# Nanobody mutants against a DUF4442 domain-containing protein

The target was a DUF4442 domain-containing protein from a Gemmatimonadota bacterium.

Target sequence: MTLEPGHVKVQLRERRSIRNHLQSIHAIALANLGELTTGLALVGALPESIRGILVGLNVSYTKKARGTIESEAMCTIPEVYEPMDYRVDAKIRDSSGDIVAEVHAHWRLGPVPEKKNTK

Starting nanobody, numbered sequentially: QVQLQESGGGLVQAGGSLRLTCALSERTDNIYWLGWFRQPPGKEREFVASLVDIGGSPHYTDSVKGRFTISRDNAENTLYLQMNSLKTEDTAVYYCAAFARDRDEPGLYSFYWGQGTQVTVSS

All structures and effects on binding were computed, with nothing measured experimentally.

## Tryptophan 33 to valine, glycine 55 to phenylalanine, leucine 108 to threonine

The Val33, Phe55 and Thr108 mutant was disfavored by the calculation against the starting design, our initial reference. In CDR1, Trp33 had rested on target Leu3 and Leu40; the smaller valine reached Leu36 instead of Leu3. In CDR2, Phe55 exchanged a backbone hydrogen bond to target Arg15 for packing against Leu12 and Leu33. In CDR3, Thr108 kept leucine's partners, target Arg51 and Ile53. No replacement could be blamed individually.

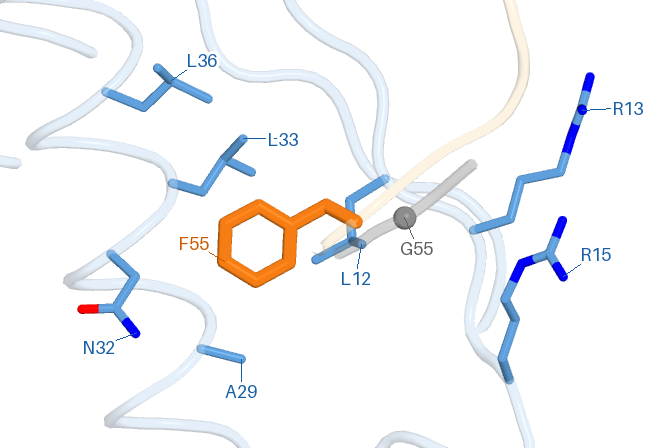
Glycine 55 to phenylalanine, with the old side chain gray, the new one orange, and target residues including Leu12, Arg15 and Leu33 blue. Dashes in these pictures mark polar contacts in a single prediction; the description keeps to bonds found in a majority of the models.

## Glycine 55 to glutamine, histidine 59 to tryptophan, leucine 108 to lysine

Together, Gln55, Trp59 and Lys108 were predicted to impair binding severely. The nanobody could not be placed reliably, so there were no new contacts to interpret. His59 had lacked a steady partner, whereas Leu108 had lain against target Arg51, conceivably an awkward neighbor for a positive lysine.

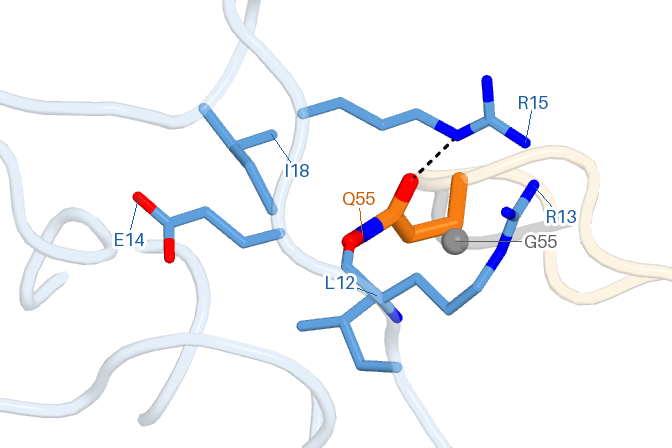
Glycine 55 to glutamine, with target Leu12, Arg15 and Ile18.

## Tyrosine 32 to glycine, isoleucine 54 to valine, serine 57 to glycine

Trimming to Gly32, Val54 and Gly57 left predicted affinity about the same, and the reference stood. Position 32 lost most of its contact with target Leu36, while position 54 switched from Leu12 to Leu36, perhaps compensating. Ser57 had only grazed the target.

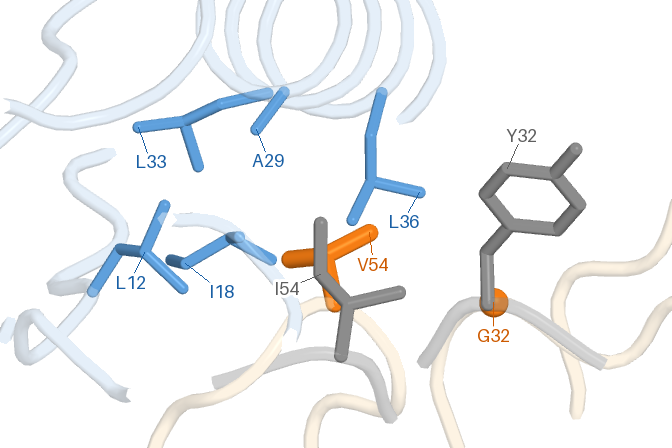
Isoleucine 54 to valine and tyrosine 32 to glycine, with target Leu12 and Leu36.

## Arginine 101 to histidine

Histidine at CDR3 position 101 was expected to reduce affinity. Arginine had only brushed target Glu35, but histidine found no steady partner, and binder Ile54 came off target Leu12. Losing a positive charge near the glutamate may have mattered.

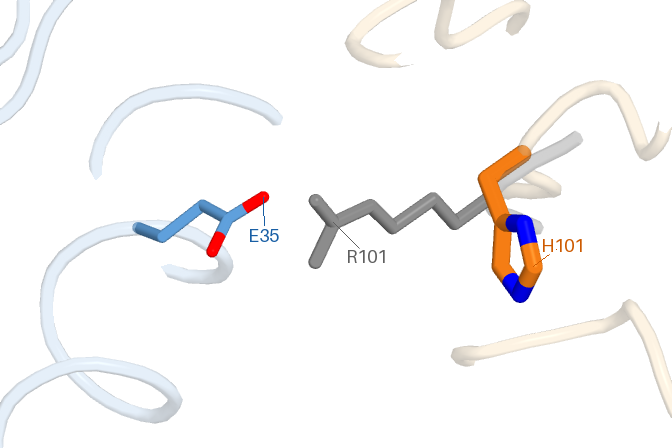
Arginine 101 to histidine, with target Glu35.

## Glycine 55 to proline

The calculation was indifferent to Pro55, which was not kept. The backbone hydrogen bond to target Arg15 gave way to packing against Ile18, apparently an even trade.

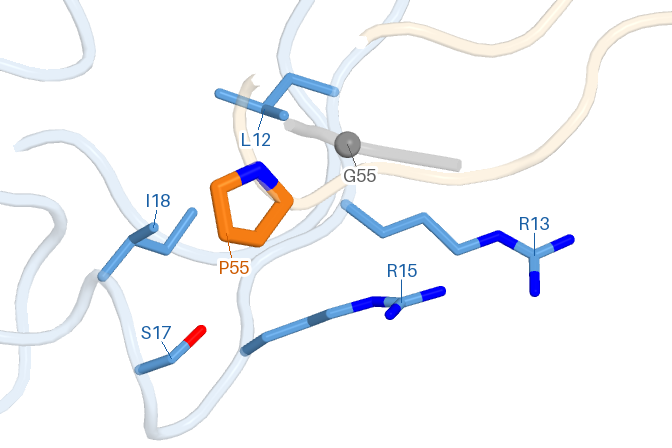
Glycine 55 to proline, with target Arg15 and Ile18.

## Glycine 55 to lysine

Lys55 also made little difference to predicted binding and was left behind. It merely skimmed target Arg15, and binder Val52 and Ile54 lost their packing on target Leu36 and Leu12. This edge of the interface seemed forgiving.

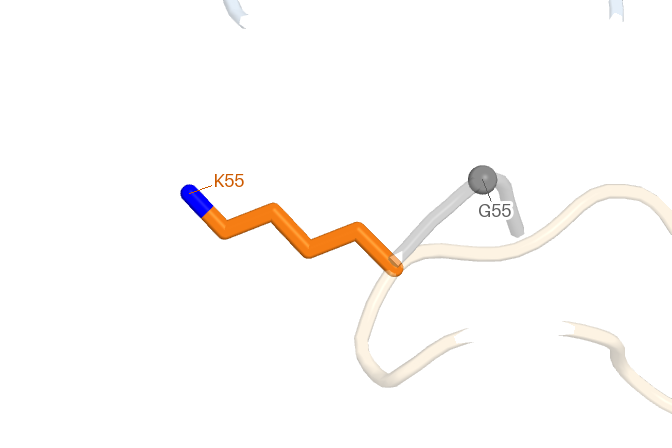
Glycine 55 to lysine, with the old binder overlaid on the new pose and no target residue near enough to draw.

## Glycine 107 to aspartate

Aspartate at position 107 was predicted to impair binding. This CDR3 glycine had made a main-chain hydrogen bond with Leu54, in a target strand. Aspartate hardly reached that leucine, and framework Phe37 lost target Leu3. The backbone pairing probably depended on glycine's small size or conformational freedom.

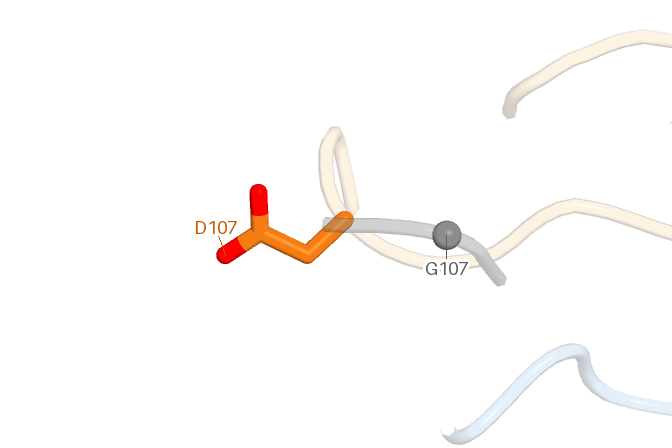
Glycine 107 to aspartate, with the old binder overlaid on the new pose and no target residue within drawing range.

## Glycine 56 to asparagine

Asn56 was favored by the calculation, and this mutant became the reference. The contacts did not explain why: both residues sat at the fringe of target Arg15, and binder Tyr32 actually loosened from target Leu36.

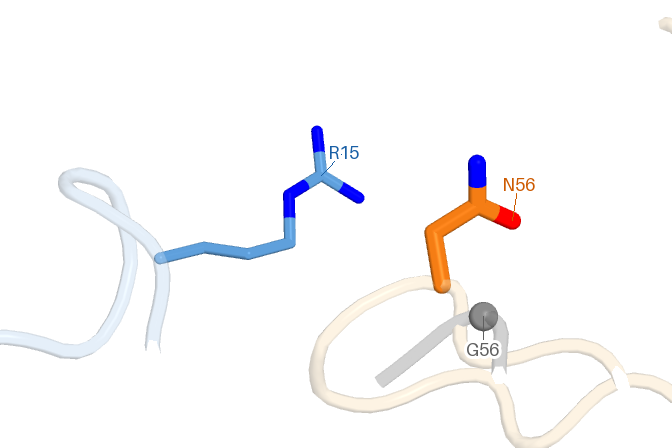
Glycine 56 to asparagine, with target Arg15.

## Phenylalanine 111 to tyrosine

Relative to the Asn56 reference, Tyr111 was expected to reduce affinity. Either CDR3 ring lay against Leu40 and Gly44 on a target helix, but binder Tyr109 lost its packing on target Leu54. The added hydroxyl may have fitted this nonpolar spot poorly.

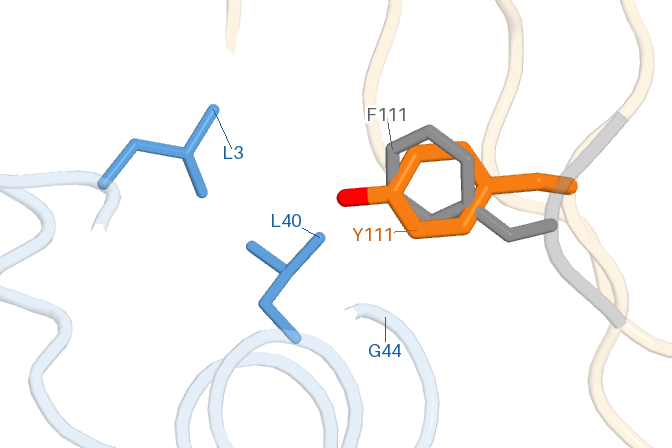
Phenylalanine 111 to tyrosine, with target Leu3, Leu40 and Gly44.

## Phenylalanine 99 to tyrosine

Tyrosine at CDR3 position 99 was predicted to improve binding and entered the reference. Like phenylalanine, it covered the helical patch of target Leu36, Gly39, Leu40 and Val43, while binder Tyr109 stopped packing against target Glu35. No new hydrogen bond appeared, leaving the gain unexplained.

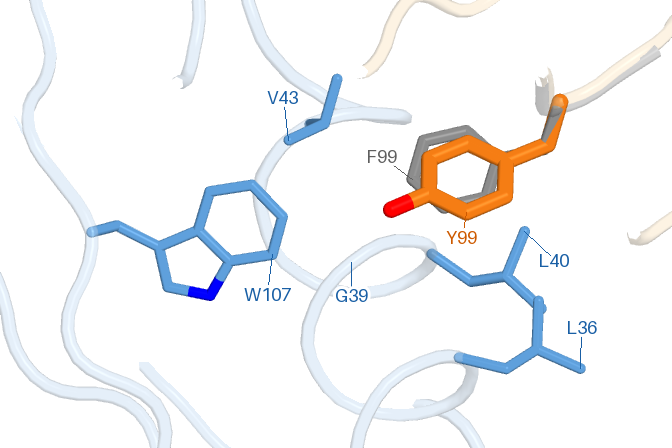
Phenylalanine 99 to tyrosine, with target Leu36, Gly39, Leu40 and Val43.

## Isoleucine 54 to tyrosine

The calculation disfavored Tyr54. Isoleucine had nestled against target Leu12 and Ala29, whereas tyrosine held no steady contact, suggesting that it was too bulky. Binder Asp53 picked up Leu12 and a salt bridge to target Arg15, and Asn56 settled against that arginine, but Gly55 lost its hydrogen bond there.

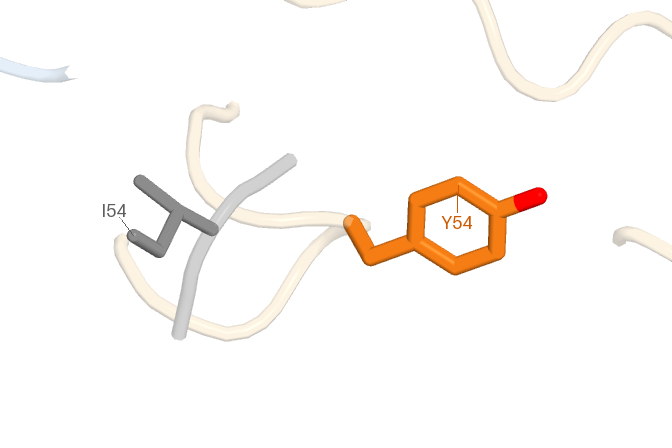
Isoleucine 54 to tyrosine, with the old binder overlaid on the new pose and no target residue close enough to show.

## Tryptophan 33 to serine, isoleucine 54 to proline, leucine 108 to arginine

Combining Ser33, Pro54 and Arg108 was expected to reduce affinity sharply. Serine surrendered tryptophan's packing on target Met1, Leu3 and Leu40, and proline only grazed Leu12, Ala29 and Asn32. Arg108 still lay against target Arg51 and Ile53, but brought like charges together. Lost hydrophobic contact and repulsion could both have contributed.

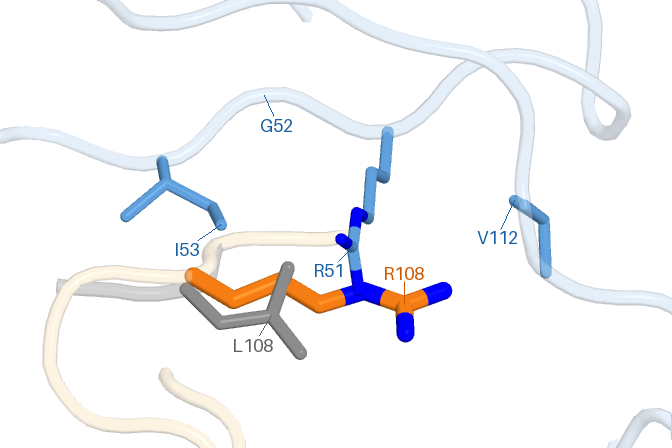
Leucine 108 to arginine, with target Arg51 and Ile53.

## Tyrosine 32 to arginine, proline 58 to threonine, tyrosine 109 to phenylalanine

The mutant with Arg32, Thr58 and Phe109 was expected to enhance affinity and became the reference. Tyr32 had by then only brushed target Leu36. Arginine packed against it, hydrogen-bonded to the side chain and backbone of target Asn32, and formed a salt bridge with Glu35.

Phe109 gave up tyrosine's hydrogen bond to that glutamate, while retaining its backbone bond to target Gly52 and its packing on target Leu54 and Trp107. Position 58 had no steady partner before or after. Arginine taking over Glu35 was a plausible explanation, but no mutant isolated it.

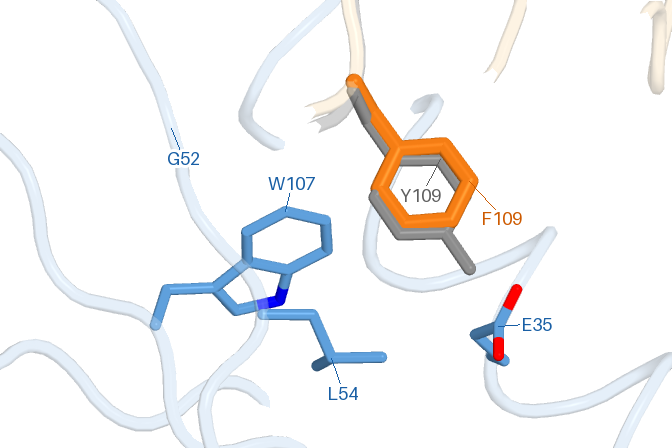
Tyrosine 109 to phenylalanine, with target Glu35, Gly52, Leu54 and Trp107.

## Valine 52 to isoleucine, glycine 55 to phenylalanine, serine 110 to lysine

Ile52, Phe55 and Lys110 together had no clear effect on predicted binding and were not adopted. Phe55 traded the bond to target Arg15 for a broad surface comprising Leu12, Ile18, Ala29, Asn32 and Leu33. However, binder Ile54 lost target Leu12 and Leu33, so the neighbors may have competed for one patch. Ile52 stayed on target Leu36, and Lys110, like serine, scarcely reached Val43.

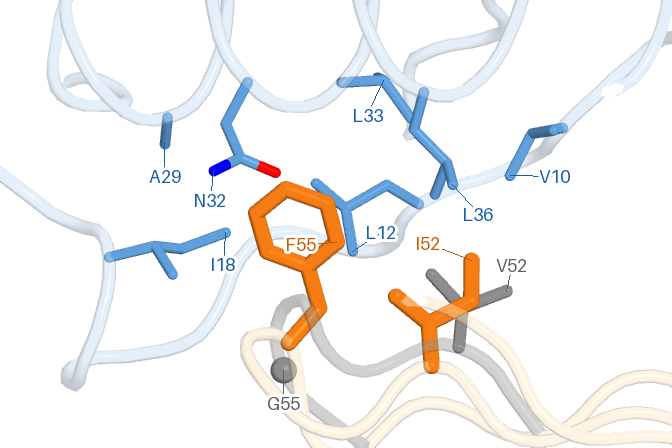
Glycine 55 to phenylalanine and valine 52 to isoleucine, with target Leu12, Ile18, Leu33 and Leu36.

## Valine 52 to isoleucine

Alone, Ile52 was neutral in the calculation, so valine stayed. Both packed against target Leu36, and the extra carbon found no new partner.

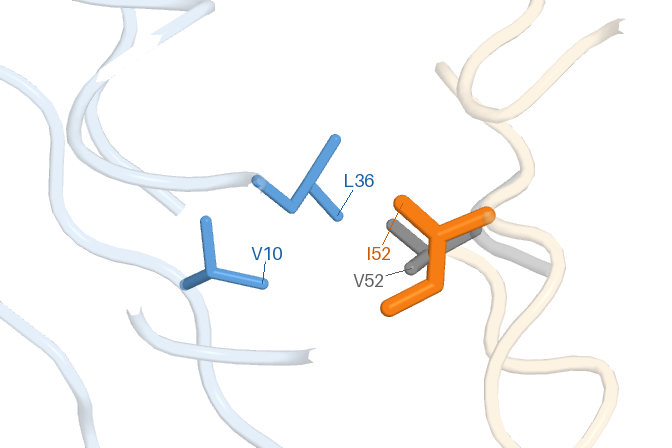
Valine 52 to isoleucine, with target Val10 and Leu36.

## Tyrosine 99 to asparagine

Asn99 was predicted to impair binding greatly. Of the patch that tyrosine had covered, only a glancing contact with target Leu36 remained. Binder Phe109 left target Leu54 for Leu36 and Gly39, and Arg32 lost its bond to the backbone of target Asn32. A small polar residue presumably could not substitute for either aromatic ring here.

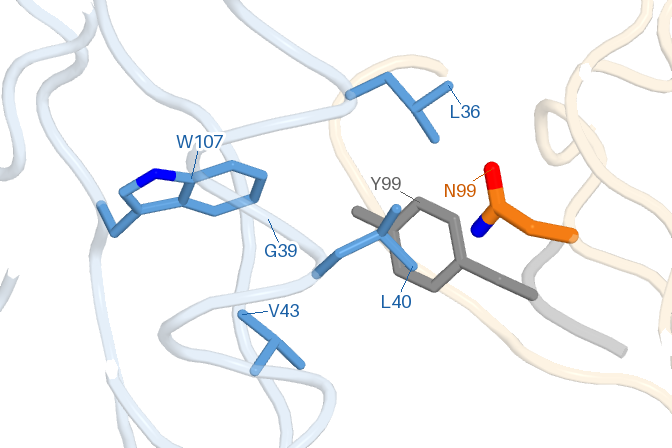
Tyrosine 99 to asparagine, with target Leu36, Gly39, Leu40 and Val43.

## Serine 110 to arginine

With Arg110, expected affinity was essentially unchanged, and serine was retained. Both residues made only marginal contact with target Val43, consistent with a peripheral position.

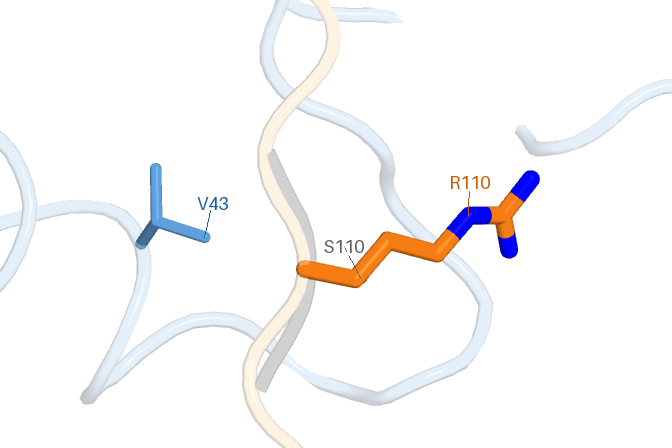
Serine 110 to arginine, with target Val43.

## Valine 52 to glutamine

Gln52 was neither favored nor disfavored by the calculation, and the reference stood. Glutamine exchanged packing on target Leu36 for a hydrogen bond to the backbone of Gln11, while binder Phe111 gained target Val43. These changes apparently balanced.

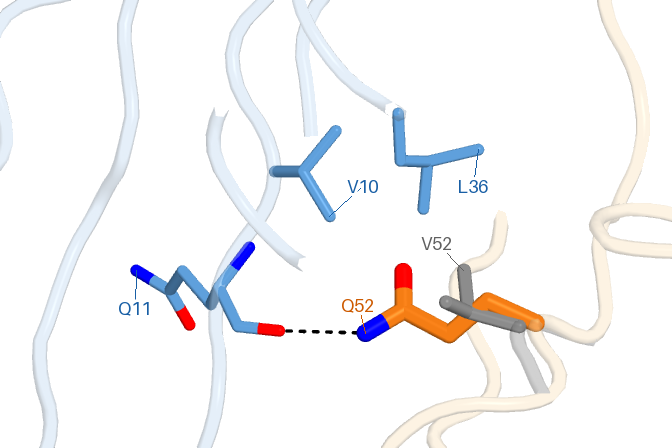
Valine 52 to glutamine, with target Val10, Gln11 and Leu36.

## The best design and what the predictions favored

The best design carried Arg32, Asn56, Thr58, Tyr99 and Phe109. It had a confidently modelled interface and was predicted to bind far better than the starting nanobody.

Final sequence: QVQLQESGGGLVQAGGSLRLTCALSERTDNIRWLGWFRQPPGKEREFVASLVDIGNSTHYTDSVKGRFTISRDNAENTLYLQMNSLKTEDTAVYYCAAYARDRDEPGLFSFYWGQGTQVTVSS

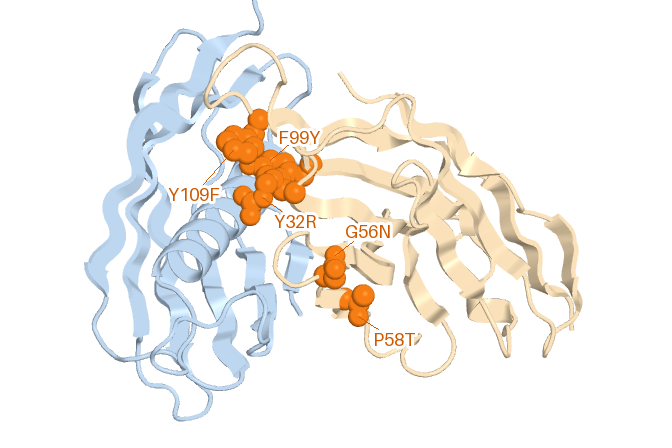
The whole final complex, with the target pale blue, the binder pale orange, and side chains differing from the start as orange spheres.

Above all, the predictions favored aromatic cover for the target's hydrophobic helix face, from Leu36 to Gly44. Binder position 99 did best with tyrosine and poorly with asparagine, whereas 111 preferred phenylalanine to tyrosine. Trp33 extended this cover to target Leu3.

Along the target strand, binder Gly107 and Phe109 supplied backbone hydrogen bonds, Leu108 supplied packing, and Glu105 paired with target Arg51. Near target Glu35, the calculation preferred binder Arg101 to histidine, and Arg32 belonged to a favored combination. In CDR2, a compact aliphatic residue suited position 54 and asparagine was preferred at 56, while 52 and 55, like CDR3 position 110, tolerated varied side chains without gain.

The predictions argued against aspartate at 107 and tyrosine at 54. They also cautioned against shrinking Trp33 or putting a positive charge at 108, although those replacements were tested only in combinations.